Side-chain replacements in an antibody Fv against a DUF669 domain-containing protein

The starting design is an antibody Fv modelled against a DUF669 domain-containing protein from Dorea longicatena. All structures and effects on binding described here are computed predictions, not laboratory measurements.

Target sequence, possibly one domain of the protein: MLLQKLKAGIYTGKIKTYNTRRSNRTGLTYLNLTVTIKANGQKVDFQKSYCLDPGKNMDIIEIMEAVDGVDVDEEADFEKLYNHFFKVSIVYNKLGQPFIAELQVAEDFEVEEEDLF

Starting design: VH: EVQLVQSGAEVKKPGESLKISCKGSGYTSTYAAFHWVRQAPGQRLEWMGSINTSNGKPAYNQKFKDRFVFSLDTSVSTAYLQISSLKAEDTAVYYCARHGILLRPYWGQGTTVTVSS VL: DIQMTQSPSSVSASVGDRVTITCSASQGISKFINWYQQKPGKAPKLLIYHARRLKSGVPSRFSGSGSGTDFTLTISSLQPEDFATYYCQYVFDGIMTFGGGTKLEIK

The two are predicted to dock like this:
Amino acid sequence: MLLQKLKAGIYTGKIKTYNTRRSNRTGLTYLNLTVTIKANGQKVDFQKSYCLDPGKNMDIIEIMEAVDGVDVDEEADFEKLYNHFFKVSIVYNKLGQPFIAELQVAEDFEVEEEDLF
Amino acid sequence: EVQLVQSGAEVKKPGESLKISCKGSGYTSTYAAFHWVRQAPGQRLEWMGSINTSNGKPAYNQKFKDRFVFSLDTSVSTAYLQISSLKAEDTAVYYCARHGILLRPYWGQGTTVTVSS
Amino acid sequence: DIQMTQSPSSVSASVGDRVTITCSASQGISKFINWYQQKPGKAPKLLIYHARRLKSGVPSRFSGSGSGTDFTLTISSLQPEDFATYYCQYVFDGIMTFGGGTKLEIK
């Protein structure tokens, strides 16, 4: 991937792909995101997952309200994730591996021209 | 549009049992929760418990762990509340409510249960 | 578990009055409180969700505010159809918690 270590911090990103999968072991459903950021002039992909079972993950509610709007139907429309830029917080775990700590919808004024893909 | 339609009013004697249905429509998601809420005459709303539609696992308010059973028939989008060994104190209106990941509940019309000798 | 303390338990008011109802959570719940209106013999009707978001079709005289532990429902100018019982409600991890209710009566 990168010869240089990716610096921890906040990046502008986009959703590359998503899927929803039900765990056979637990019966819980997850939204799995592949998120692309632009770092050091190159695209880097990260994974982020959210449990979709009600009350398991409040962060996905914040995201879906931001992309779907105020008065959405009961069912979230994950296709709308593709229409937005995101603020992607990258941190490191104890094994020195980078991961997404937080994902938030970016406002139009928060997206710089050099961050556009 | 999400709709919940409950089965009709019941008049029962102490010691009998009953089963209330709550049929939902207007959604396709399987990662949701059905809740049962009781309201005795002149009393406030009282949460009885819920059932997770992803895995069918119920959670009961401690007060309602005896004589009350929640179940699902996902093939007909219906949640059930079964009450056994009915007592006069079970006289109430029983509501079902459903929400998905956005935690915005939709309510059934209520089922009036009267238990008298 | 989280307790919801709703006050006052009742309010006597006139058409045109401004009414404020409060709800306090025993611990932080961010913005994830709902407000309901209930009339006798009817299911609760959702007015406000996620603290401040007005449900479609609900009159704009209803508003909600607050975050964290302290939340408020405000009716800016009471109408005859607003006399009812009001509940705050929170749902987390499959558990639904209600405030004790506020009965709004005509003076």

Numbering runs sequentially along each chain, not by an antibody scheme. CDR-H3 lies against a hydrophobic patch formed by the target's loop residues L52 and P54 and helical residues M58, I61 and F78. CDR-H1 hydrogen-bonds to target E75, and CDR-H2 to target R22 and D53. The light chain meets the acidic helix face at target E62 and E65. Each round alters the working design, meaning the best one so far.

Round 1. The replacements are heavy-chain Y27F and light-chain Y49S+F92H. Y27 grazes target E75, Y49 hydrogen-bonds to the backbone of target V70, and F92 packs against target M58. The predicted outcome is a large loss of binding, and the starting design stays. No reliable pose emerges. Removing a hydrogen bond and making a nonpolar contact polar could both cost something, but their shares cannot be separated.

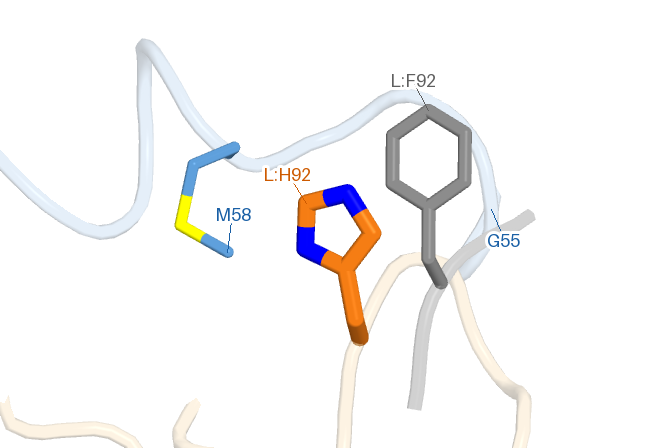
Light-chain F92H near target G55 and M58, with the old side chain gray, the new one orange and target residues blue. In every panel, a dashed line is a polar contact in that particular model; the text follows the consensus of the predictions, so the two can differ.

Round 2. In heavy-chain T28I+Y31E, both positions lie in CDR-H1. T28 hydrogen-bonds to target E75 through backbone and side chain, while Y31 rests on target T29 and L52. The variant is modelled as a weaker binder and is set aside. Its pose is uncertain, but isoleucine lacks threonine's hydroxyl, and glutamate is probably a poor partner for a leucine.

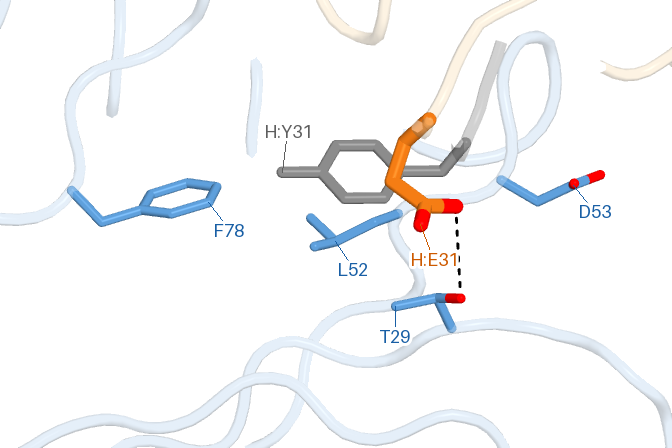
Heavy-chain Y31E with target T29, L52, D53 and F78.

Round 3. Light-chain F32H alters a CDR-L1 ring that covers target M58, I61 and E62. It is expected to weaken binding and is not kept. Of those partners, histidine retains only M58. Heavy-chain L103 loses M58, while heavy-chain I101 picks up target I60 and light-chain F92 picks up target G55. This single replacement suggests that the helix face prefers the larger, less polar ring.

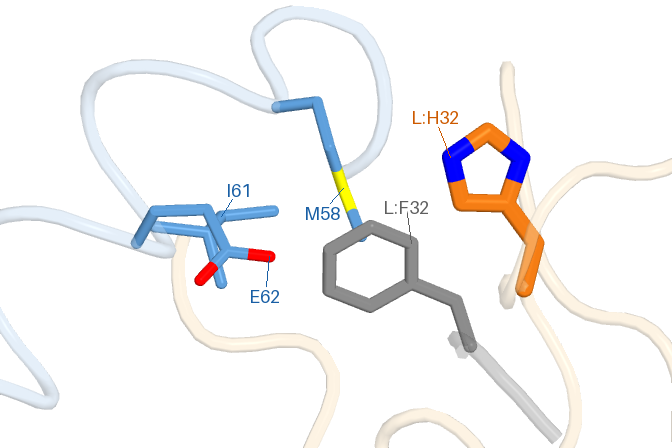
Light-chain F32H beside target M58, I61 and E62.

Round 4. Heavy-chain T30N changes a CDR-H1 residue with no steady target contact. With the working design as the baseline, it raises predicted affinity and is carried forward. Asparagine makes no steady contact either. Nearby, heavy-chain S29 gains a side-chain hydrogen bond to target E75 as heavy-chain T28 loses one. The loop may sit differently, but this exchange does not clearly explain the gain.

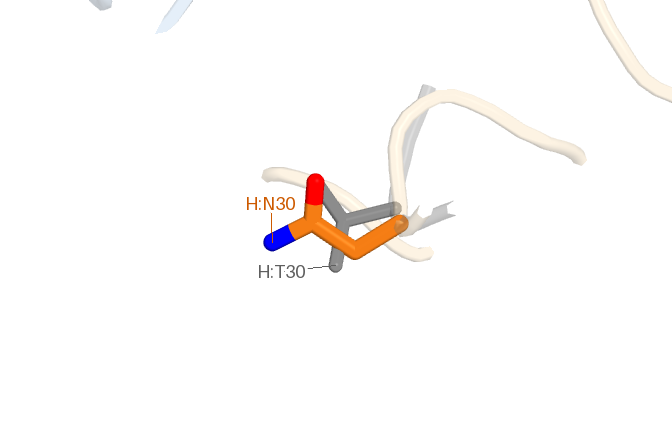
Heavy-chain T30N, with no target residue close enough to draw.

Round 5. Heavy-chain G26D adds a side chain to a CDR-H1 glycine that only brushes target D73. The outcome is a large predicted loss of binding, and the replacement is dropped. The model finds no convincing pose. Aspartate may be repelled by the target's acidic D73–E75 stretch, or the binder loop may need a backbone shape that glycine adopts more easily.

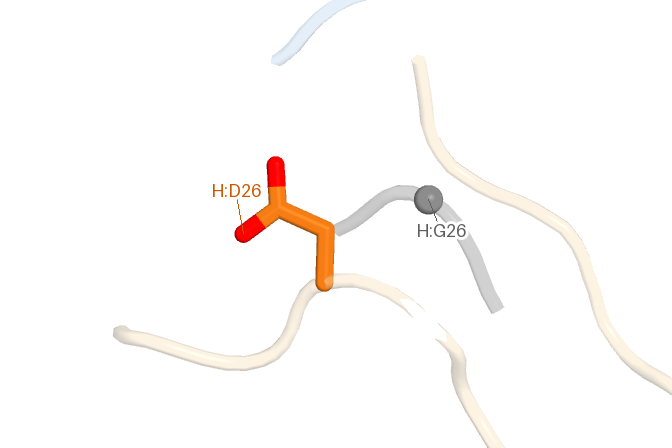
Heavy-chain G26D, shown without any target residue in range.

Round 6. Heavy-chain N52D+L102K comes with light-chain K31H. N52 hydrogen-bonds to target D53, and K31 forms salt bridges with target E62 and E65. L102 now packs against target M64 and V70, with a backbone hydrogen bond to target E74. The variant is predicted to be a severely compromised binder and is discarded. No pose is dependable, and each change is suspect: an acid facing an acid, a charge at a hydrophobic contact, and a mostly neutral histidine in place of a salt-bridging lysine.

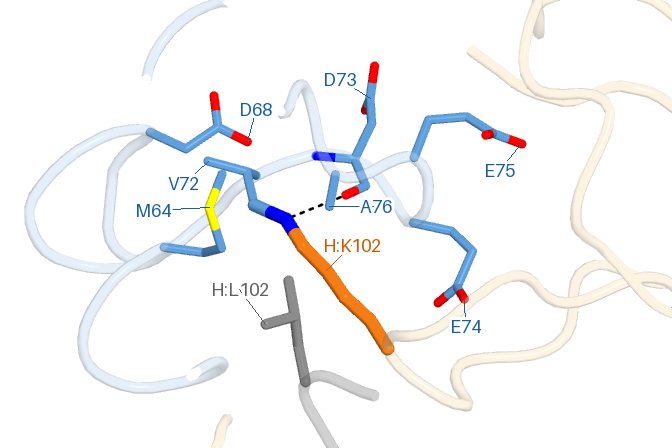
Heavy-chain L102K with target M64, D68 and V72 through A76.

Round 7. Next comes heavy-chain Y31R+R104K. Y31 lies on target T29 and L52. R104, in CDR-H3, hydrogen-bonds to the backbone of target D71 and holds target E74 by a salt bridge and a backbone hydrogen bond. The pair is expected to weaken binding and is not adopted. R31 keeps both packing partners, but K104 makes only a hydrogen bond to the backbone of target V72. Arginine's broad guanidinium group probably engages this loop better than lysine's amine, although position 31 may also contribute.

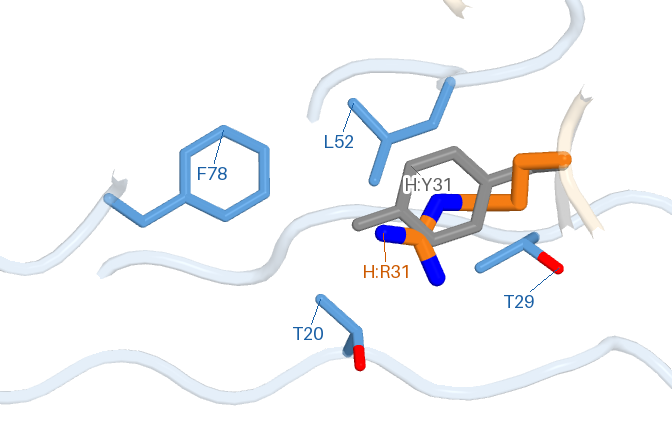
Heavy-chain Y31R with target T20, T29, L52 and F78.

Round 8. Heavy-chain A32L+L103T is combined with light-chain Y49W. A32 and Y49 now make only glancing contact with target P54 and E65, respectively. L103 packs on target G55, M58 and I61, and its backbone hydrogen-bonds to target E74. Relative to the working design, which stays, the combination sharply lowers predicted affinity. There is no trustworthy pose to inspect. Threonine may cover the hydrophobic patch poorly, and the two enlarged side chains may crowd their surroundings.

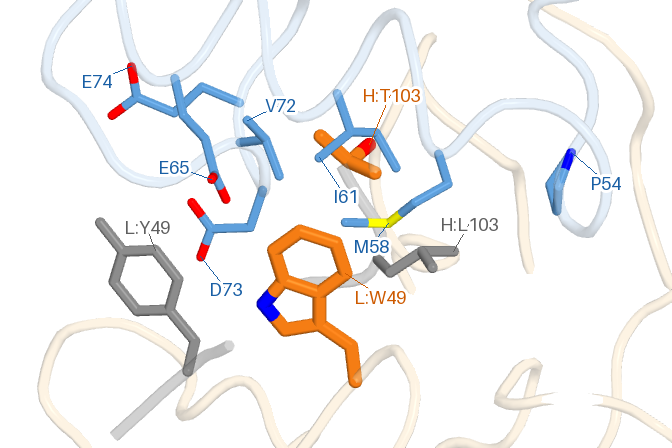
Heavy-chain L103T and light-chain Y49W with target residues including P54, M58, I61 and E65.

Round 9. The set is heavy-chain A33S+G100D+I101F. A33 skims target P54, the G100 backbone hydrogen-bonds to target E74, and I101 packs against target L52, A76 and F78. The predicted outcome is a large gain in binding, and all three enter the working design. S33 and D100 merely brush P54. F101 keeps isoleucine's partners, adds target M64 and forms a backbone-to-backbone hydrogen bond with target G55. Heavy-chain V2 engages target D73 and E74, and heavy-chain T28 regains its bond to E75. Against that, heavy-chain L103 leaves I61, and light-chain F92 and D93 lose target M58 and K56. Better filling of the hydrophobic patch is a plausible reason, but F101 is never tested alone.

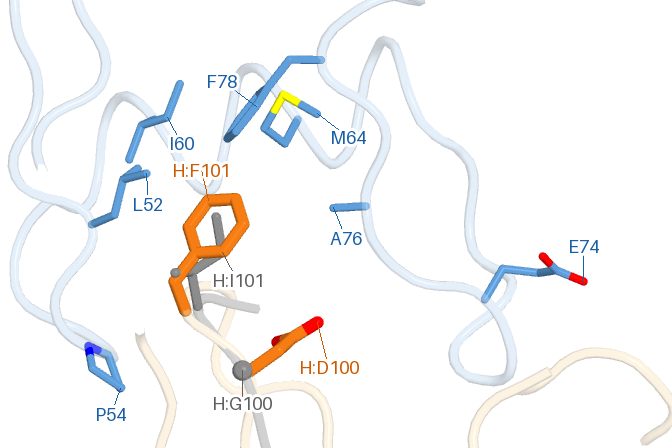
Heavy-chain G100D+I101F among target residues including L52, P54, M64, E74 and F78.

Round 10. Heavy-chain N52H accompanies light-chain K31E+S56E. N52 hydrogen-bonds to target D53, K31 pairs with target E62 and E65, and S56 rests against target D71. The variant is modelled as a far poorer binder and is rejected. It settles into no reliable pose. Both new glutamates would face target acids, so repulsion is a likely cause, and histidine may not reproduce asparagine's hydrogen bond.

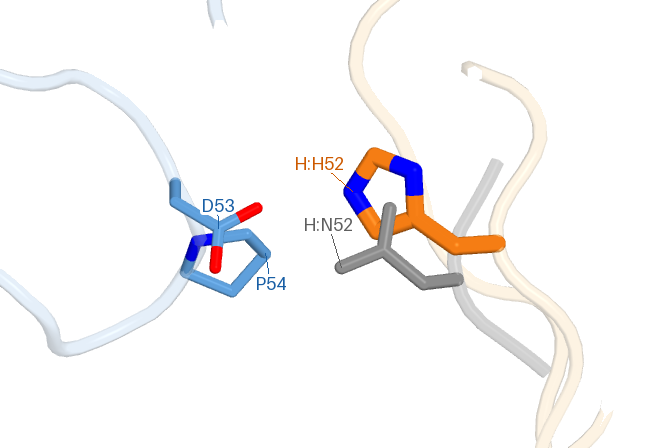
Heavy-chain N52H near target D53 and P54, with the variant laid onto the earlier design's pose.

Round 11. In heavy-chain S33L+L102I, the serine lightly touches target P54 and the leucine now sits on target I61 and M64. The pair is expected to weaken binding greatly and is left behind. L33 packs on P54, I102 keeps leucine's partners, and heavy-chain Y106 gains a hydrogen bond to the backbone of target E74. However, heavy-chain L103 loses P54 and heavy-chain F101 loses its bond to target G55. Bulk at 33 or branching near the backbone at 102 may displace CDR-H3.

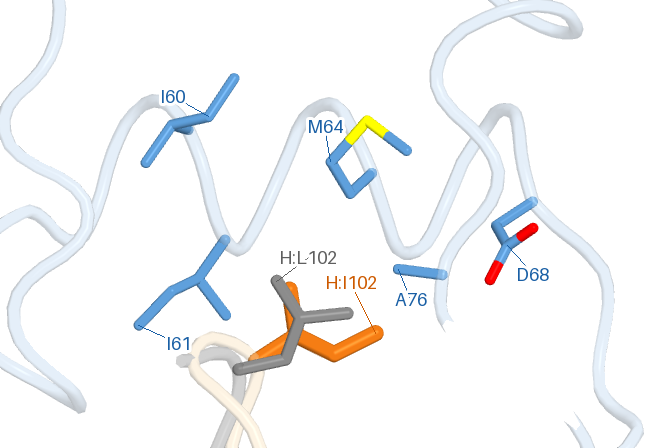
Heavy-chain L102I with target residues including I60, I61 and M64.

Round 12. Heavy-chain L102M is paired with light-chain L54F. L102 contacts target I61 and M64, while L54, in CDR-L2, has no steady partner. Compared with the working design, the pair raises predicted affinity, and both are kept. M102 extends its packing to target E65, and F54 just reaches target D71. Heavy-chain F101 adds target I60, though light-chain K31 loses its bridge to target E62. Flexible, unbranched methionine may follow the helix surface better, but the credit belongs to the pair.

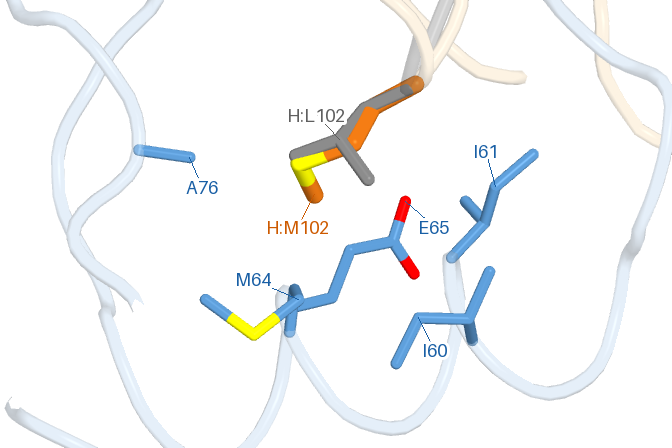
Heavy-chain L102M with target residues including I61, M64 and E65.

Round 13. Heavy-chain T28G+S54T+Y106F touches all three heavy-chain CDRs. T28 hydrogen-bonds twice to target E75, the S54 backbone bonds to target R22, and Y106 grazes target V72 and D73. The outcome is a large predicted loss of binding, so the working design stands. G28 keeps only the backbone bond, T54 keeps R22, F106 packs on D73, and light-chain K31 recovers target E62. The missing hydroxyl at 28 may matter, but these modest changes do not explain so large a drop.

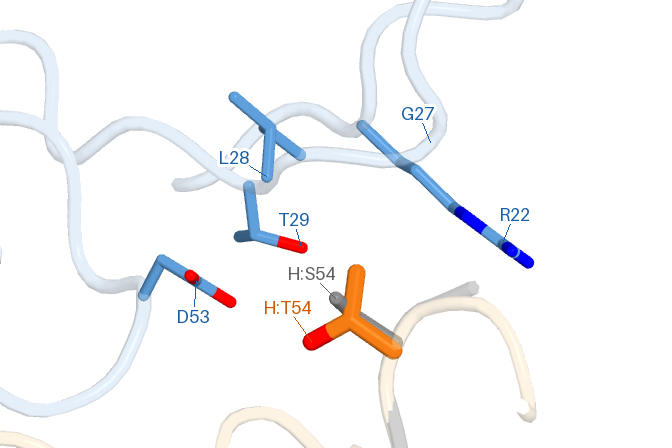
Heavy-chain S54T with target residues including R22, T29 and D53.

Round 14. The replacements are heavy-chain T28K+Y31M+F101W. T28 bonds to target E75, and Y31 covers target T29 and L52. F101 packs among target L52, I60, M64, A76 and F78 and bonds to the backbone of target G55. The variant is predicted to be a weaker binder and is not retained. K28 keeps only the backbone bond, and M31 keeps both partners. W101 gains target I61 but loses A76 and G55. Heavy-chain V2 leaves target D73 and E74, while heavy-chain L103 and Y106 gain target I61 and V72, respectively. Tryptophan may be large enough to shift the fit.

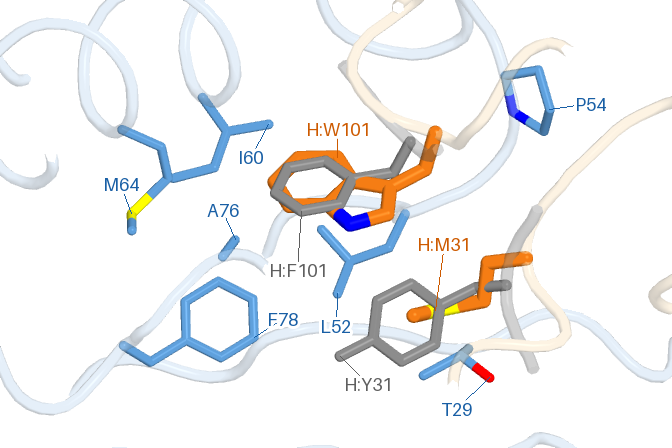
Heavy-chain Y31M+F101W among target residues including T29, L52, I60, M64 and F78.

Round 15. Heavy-chain N30S+Y31F comes with light-chain H50F. N30 now brushes target R22 and T29, Y31 packs on target T29 and L52, and H50 hydrogen-bonds to target E65. The set is expected to weaken binding markedly and is dropped. S30 has no steady contact, F31 adds target F78, and F50 packs on target I61 and E65 without the hydrogen bond. Among other shifts, heavy-chain F101 loses its bond to target G55, and light-chain F32 and L46 lose target I61 and V72. The new packing apparently fails to repay what is lost.

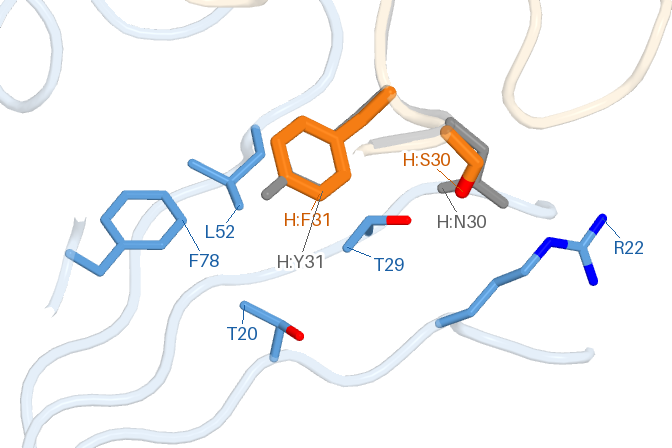
Heavy-chain N30S+Y31F with target residues including R22, T29, L52 and F78.

Round 16. Heavy-chain Y106R is joined by light-chain F32D. Y106 lightly touches target V72 and D73, and F32 packs against target M58 and I61. Against the working design, the pair lowers predicted affinity and is not kept. R106 forms a salt bridge with D73, but D32 has no steady contact, and heavy-chain S29 loses a hydrogen bond to target E75. As with histidine in round 3, a polar residue at 32 probably covers the helix poorly.

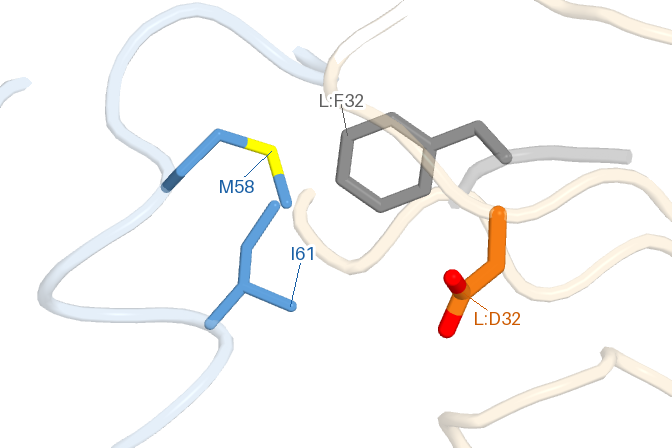
Light-chain F32D beside target M58 and I61.

The best design overall is the one from round 12, carrying heavy-chain T30N+A33S+G100D+I101F+L102M and light-chain L54F. It has a confidently modelled interface and is predicted to bind far better than the start.

Final design: VH: EVQLVQSGAEVKKPGESLKISCKGSGYTSNYASFHWVRQAPGQRLEWMGSINTSNGKPAYNQKFKDRFVFSLDTSVSTAYLQISSLKAEDTAVYYCARHDFMLRPYWGQGTTVTVSS VL: DIQMTQSPSSVSASVGDRVTITCSASQGISKFINWYQQKPGKAPKLLIYHARRFKSGVPSRFSGSGSGTDFTLTISSLQPEDFATYYCQYVFDGIMTFGGGTKLEIK

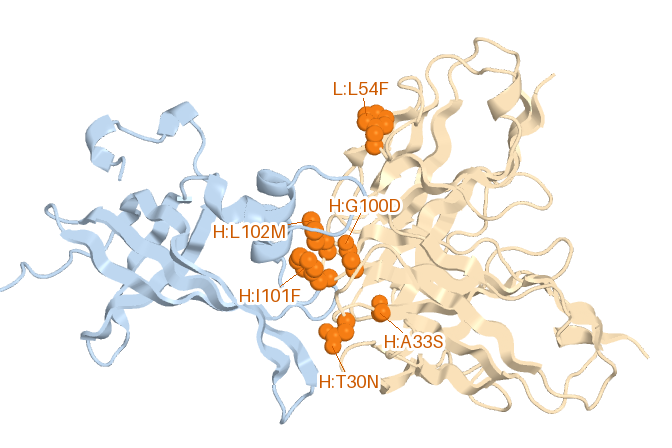
The whole final complex, with the target pale blue, the binder pale orange and side chains that differ from the start as orange spheres.

The predictions favor a hydrophobic center with a polar rim, though most positions change only in groups. At the center, heavy-chain F101 covers target L52, I60, M64, A76 and F78 and bonds to the G55 backbone. Flexible heavy-chain M102 lies along target I61, M64 and E65, and heavy-chain L103 covers target P54 and G55. Light-chain 32 is best left a nonpolar ring over target M58 and I61, and no variant replacing heavy-chain Y31, over target T29 and L52, does better.

At the rim, the predictions favor hydrogen-bond donors and positive charge facing the target's acids: heavy-chain T28 and S29 at E75, heavy-chain N52 at D53, heavy-chain R104 along the V70–E74 loop, and light-chain K31 and H50 at E65. Asparagine is preferred to threonine at heavy-chain 30, for unclear reasons. The things to avoid are acids facing these target acids, aspartate at heavy-chain 26, polar residues on the hydrophobic patch and, more tentatively, bulk at heavy-chain 32 and 33 or tryptophan at heavy-chain 101.